Redesigning a minibinder against SufB

The target was the FeS cluster assembly protein SufB from Verrucomicrobiota.

Target sequence: MVLNGRKARGEVLSIALANDGQHQDTGAKMIHNADETSSNIISKSISIGNGRSSYRGMVHIPEHLRGCKNNTECDALLINTNSRTDTFPAITVRGNGNSVQHEASVSKLSAEQIFYMMQRGLSEGEAMSLSVNGFVNDLMKHFPMEYSVELKRLIDLEMEGSVG

Starting minibinder: DNVRMYFKDGTTLVVVIEGVITRRLMRRIFKRGIREHARRGLKTLRIFVIIQVSPDFVRVLNLQMPLEGALPYLDEPDN

Every structure and every verdict on binding here came from a computed prediction, not a measurement.

The first variant made the replacements F30D, V58K and L61K in the starting design, the initial template. The binder's Phe30, in helix 1, had rested against target Tyr147, Glu150 and Leu154. In its strand 4, Val58 had paired with the target backbone and touched Met1, while Leu61 had met target Leu13, Phe143 and Tyr147. The combination was predicted to be a major setback. No reliable bound arrangement emerged, probably because charges were poorly suited to these largely nonpolar surroundings.

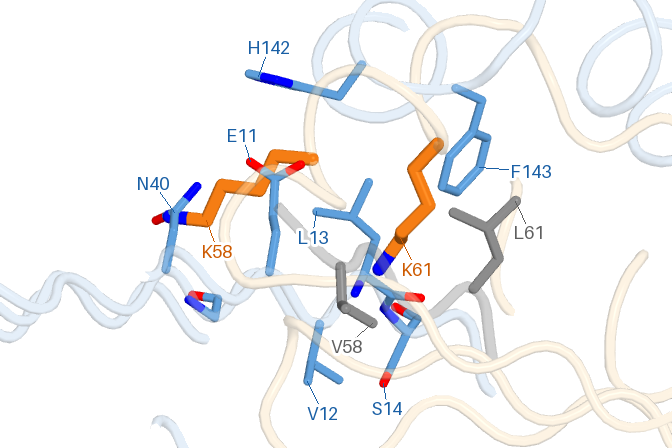
L61K and V58K laid onto the earlier design's pose near target Glu11, Leu13 and Phe143, with old side chains gray, new ones orange and target residues blue. Dashes in these pictures mark polar contacts in a single prediction; only those that persist from model to model count as bonds in the text.

Next came R59K, N62S and E76H. Binder Arg59 and Glu76 had formed salt bridges with target Glu11 and Arg153, respectively, and Asn62 had hydrogen-bonded to target Ser14. In the prediction, the binder was about as sticky as before. Lys59 kept its salt bridge and Ser62 kept the backbone pairing, which suggested that the lost Ser14 bond and Arg153 bridge were dispensable.

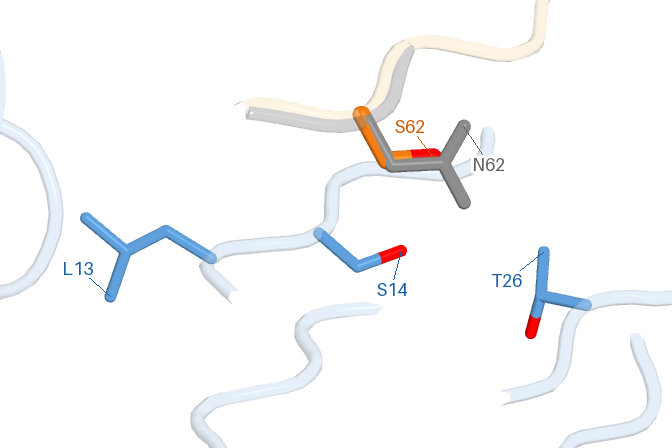
N62S beside target Leu13, Ser14 and Thr26.

M26N and R59L followed. Binder Met26, in helix 1, had lain against target Glu146 and Tyr147, while Arg59 had bonded to both Glu11 and the His142 backbone of the target. The model said the pair weakened the interface. Asn26 gained a hydrogen bond to the target's Glu146 backbone, but Leu59 could make neither of arginine's polar links. Losing that charge, or putting a polar group by the target's Tyr147, could have been responsible.

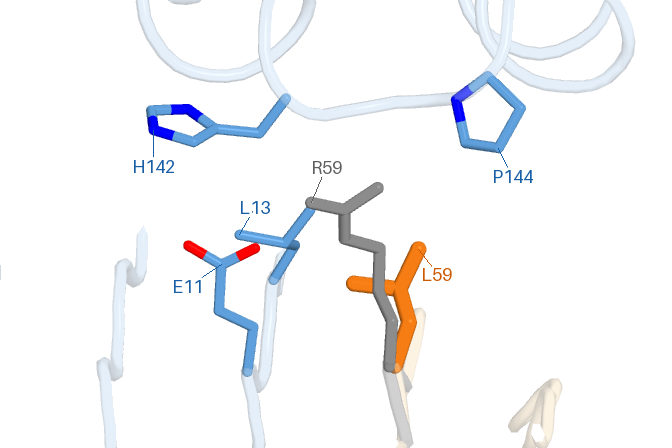
R59L with target Glu11, Leu13, His142 and Pro144.

Another variant combined T22I, N62L and A70I. Binder Thr22 and Ala70 had only grazed target Glu146 and Leu154, respectively, and Asn62 had bonded to target Ser14. This looked like a worse predicted binder than the template. Ile70 reached target Leu154 and Glu158 and Leu62 added target Thr26, but the binder's Val60, Gln64 and Pro72 lost contacts. The added bulk may have disturbed the fit.

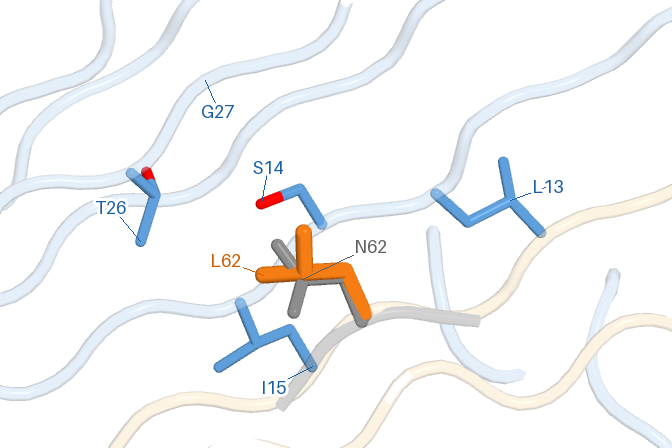
N62L near target Ser14, Ile15 and Thr26.

L61I was tried alone, at the strand position touching target Leu13, Phe143 and Tyr147. It was predicted to be an improvement and became the template. Ile61 gave up Leu13 but kept both aromatic partners, and binder Val49 now reached target Tyr147. Branched side chains like isoleucine favor strands, so it plausibly steadied this one while keeping the site hydrophobic.

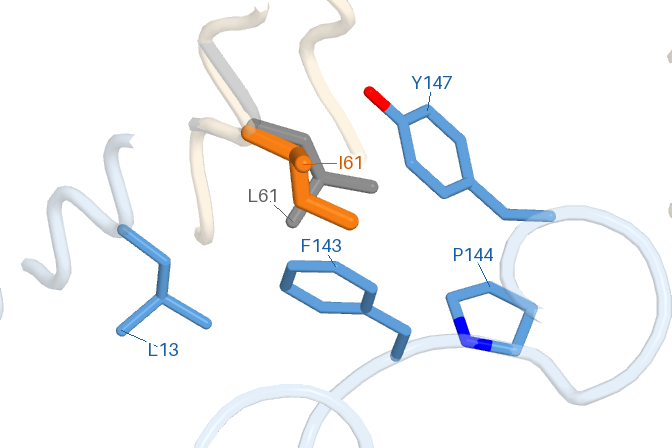
L61I among target Leu13, Phe143, Pro144 and Tyr147.

Y73K changed a tyrosine in binder helix 2 that had hydrogen-bonded to target Glu150 and covered Arg153, Leu154 and Leu157. The replacement made the modelled binder less sticky. Lys73 formed a salt bridge with target Glu150, but binder Arg23 lost its own, and the lysine no longer covered target Arg153 or Leu157. A broad ring apparently suited this surface better than another positive charge.

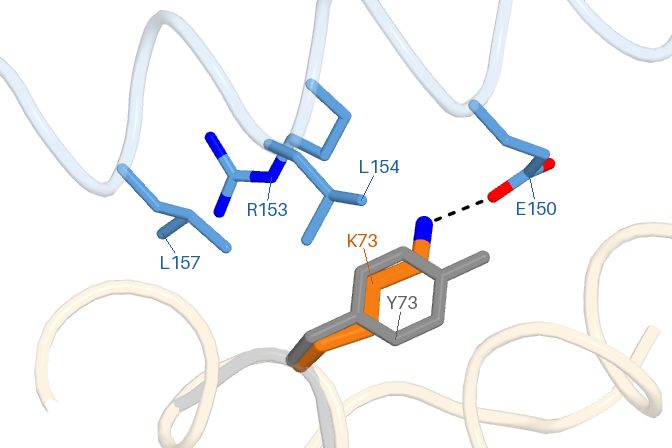
Y73K facing target Glu150, Arg153, Leu154 and Leu157.

D56N and A70L were tested together. Binder Asp56, in a loop, had made a backbone hydrogen bond with target Arg9, and Ala70, in helix 2, had scarcely reached target Leu154. The model said they strengthened the interface, and both entered the template. Asn56 kept the backbone bond, while Leu70 settled against Leu154. Better hydrophobic filling from a helix-friendly residue was a reasonable explanation, though the two effects were not separated.

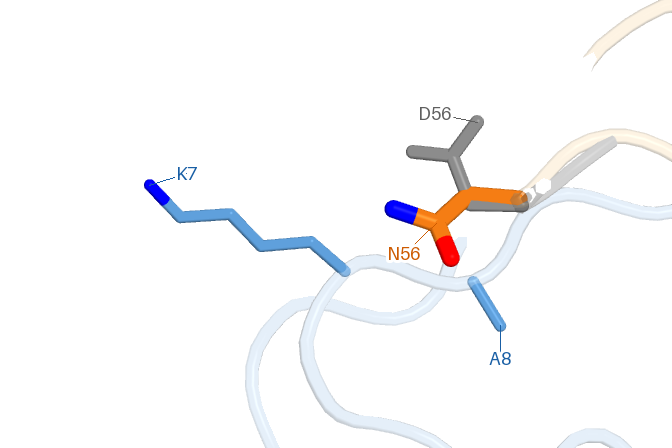
D56N near target Lys7 and Ala8.

The next variant carried R27Y and P66R. Binder Arg27, in helix 1, had formed a salt bridge with target Glu150, and Pro66, at the end of strand 4, had touched target Leu17, Gln22 and Glu158. The result looked like a far worse binder in the prediction. Tyr27 hardly reached Glu150, while Arg66 gained a bridge to Glu158 but left Leu17. The new ion pair seemingly could not make up for the old one and the proline's fit.

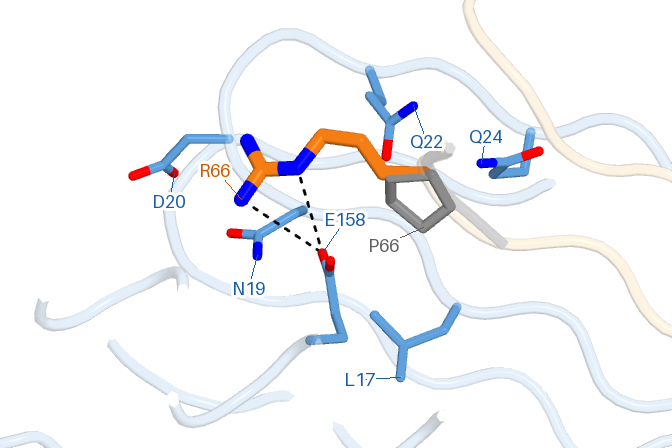
P66R among target Leu17, Asn19, Gln22 and Glu158.

I21L, Q64P and E76D came next. Binder Ile21 had sat against target Pro144 and Glu146, Gln64 had paired with the backbone of target Ile15 and Leu17, and Glu76 had bridged to target Arg153. The set was a large predicted setback. Asp76 kept its bridge, but Leu21 lost both partners and Pro64 lost the bond to Ile15. Proline has no backbone NH to donate, so broken strand pairing was a likely contributor.

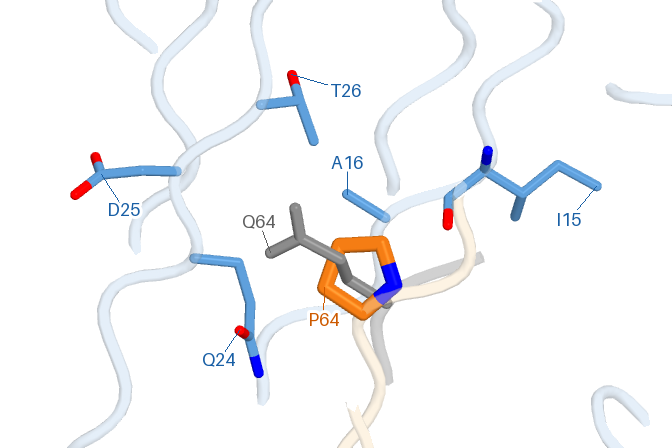
Q64P beside target Ile15, Ala16, Gln24 and Thr26.

T44N, Q64H and E76Y formed another variant. Binder Thr44 had brushed target Gln24, Gln64 had bonded to target Gln24 and the Asp25 backbone, and Glu76 had paired with target Arg153. These left the binder less sticky in the model. Asn44 bonded to Gln24 and His64 kept the strand pairing, but glutamine's extra bonds and the salt bridge disappeared. The binder's Arg23 and Arg27 also lay close to target Arg153, so charge repulsion may have contributed.

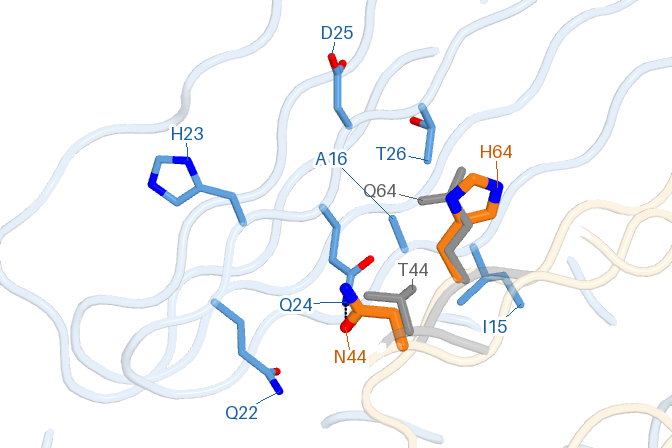
Q64H and T44N around target Gln22, Gln24, Asp25 and Thr26.

M26I alone altered the helix 1 residue lying against target Glu146 and Tyr147. The model said the interface held about as well as before, and the template stayed. Ile26 kept both partners and added target Glu150, while binder Val49 lost target Tyr147, apparently an even trade.

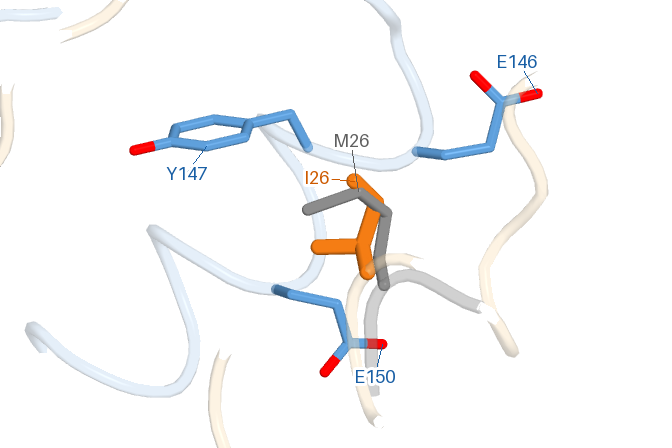
M26I against target Glu146, Tyr147 and Glu150.

M26I was then combined with D1G and R46H. Binder Asp1 had made no lasting contact, and Arg46, in strand 3, had only skimmed target Gln24. This variant looked like a better predicted binder, and all three replacements were carried forward. Ile26 behaved as before, and neither Gly1 nor His46 held on to the target, although the binder's Lys43 gained a backbone hydrogen bond to target Gln22. Since M26I alone had been neutral, the other replacements probably mattered, but the contacts did not show how.

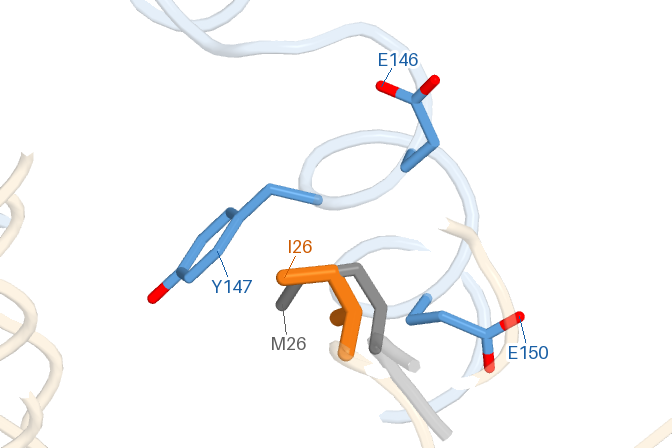
M26I with target Glu146, Tyr147 and Glu150.

I21L and Q64P returned alongside L63G. Binder Ile21 had touched target Pro144, Leu63 had nestled against target Ile15 and Leu151, and Gln64 had paired with the target strand. The prediction was a severe setback. Leu21 kept Pro144, but Gly63 gave up the hydrophobic contacts and Pro64 again lost the Ile15 bond. Adjacent glycine and proline probably undermined the strand.

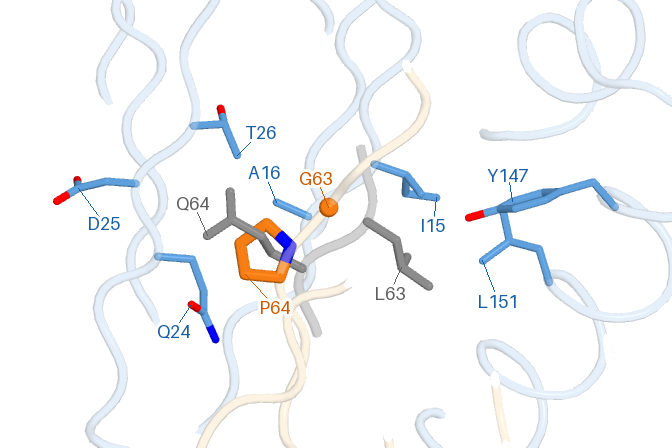
Q64P and L63G near target Ile15, Ala16, Thr26 and Leu151.

K8E and I61K were paired next. Binder Lys8 had no stable target partner, whereas Ile61 had sat against target Phe143 and Tyr147. They made the modelled binder much less sticky. Glu8 stayed out of contact and Lys61 still met both rings, but binder Ile21 and Ile51 lost target Pro144. Burying a charge at position 61 was the likeliest cause, consistent with the first variant.

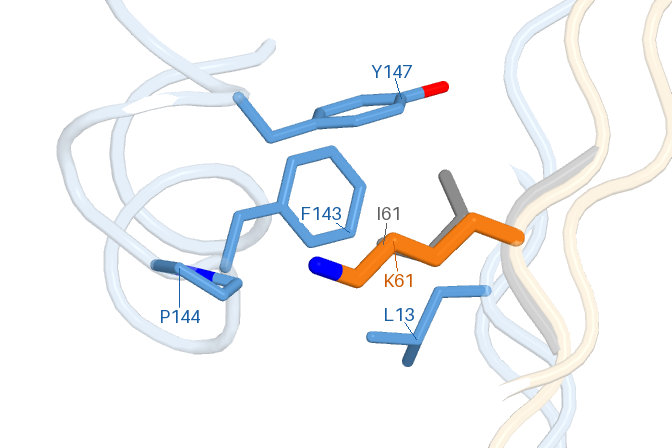
I61K among target Leu13, Phe143, Pro144 and Tyr147.

E68W changed a binder loop residue that had only fleetingly met target Glu158. The model said the interface was essentially as strong as before, so the template stayed. Trp68 found no steady partner, which presumably left its large ring with nothing to contribute.

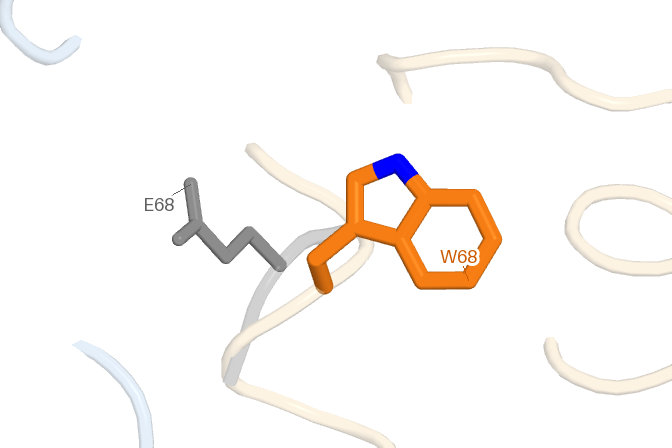
E68W, with no target residue close enough to be drawn.

The best design overall carried D1G, M26I, R46H, D56N, L61I and A70L. It was predicted to bind far better than the start, with a confidently modelled interface.

Final sequence: GNVRMYFKDGTTLVVVIEGVITRRLIRRIFKRGIREHARRGLKTLHIFVIIQVSPNFVRVINLQMPLEGLLPYLDEPDN

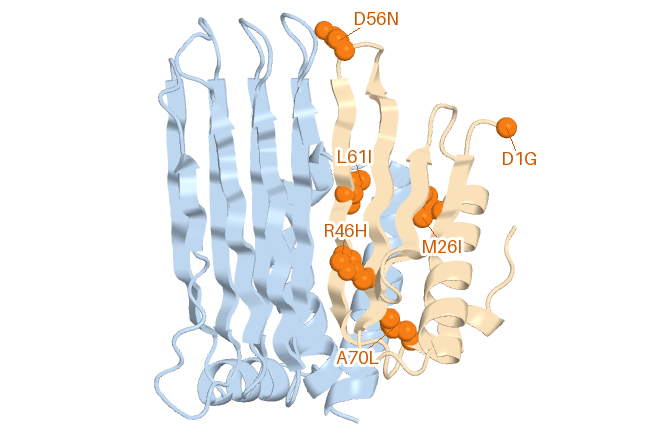
The final complex, with the target pale blue, the binder pale orange and side chains that differ from the start as orange spheres.

The predictions favored a binder whose residues 56 to 64 paired, backbone to backbone, with the target strand from Arg9 to Leu17, while hydrophobic side chains covered the neighboring target helix. On the binder, that meant isoleucine at 61 against target Phe143 and Tyr147, leucine at 63 against target Ile15 and Leu151, and Phe30, Leu70 and Tyr73 around target Leu154. Position 26 took methionine or isoleucine. The favored designs also kept a positive residue at 59 for target Glu11, Arg23 and Arg27 for target Glu150, and Ile21, Gln64 and Pro66 at the margins.

The predictions argued against charges in the hydrophobic patch, proline or glycine within the paired stretch, and trading established surface coverage for a new salt bridge. Only the preferences for isoleucine over leucine at 61 and tyrosine over lysine at 73 were isolated, so the others remained inferences from contacts and combined replacements.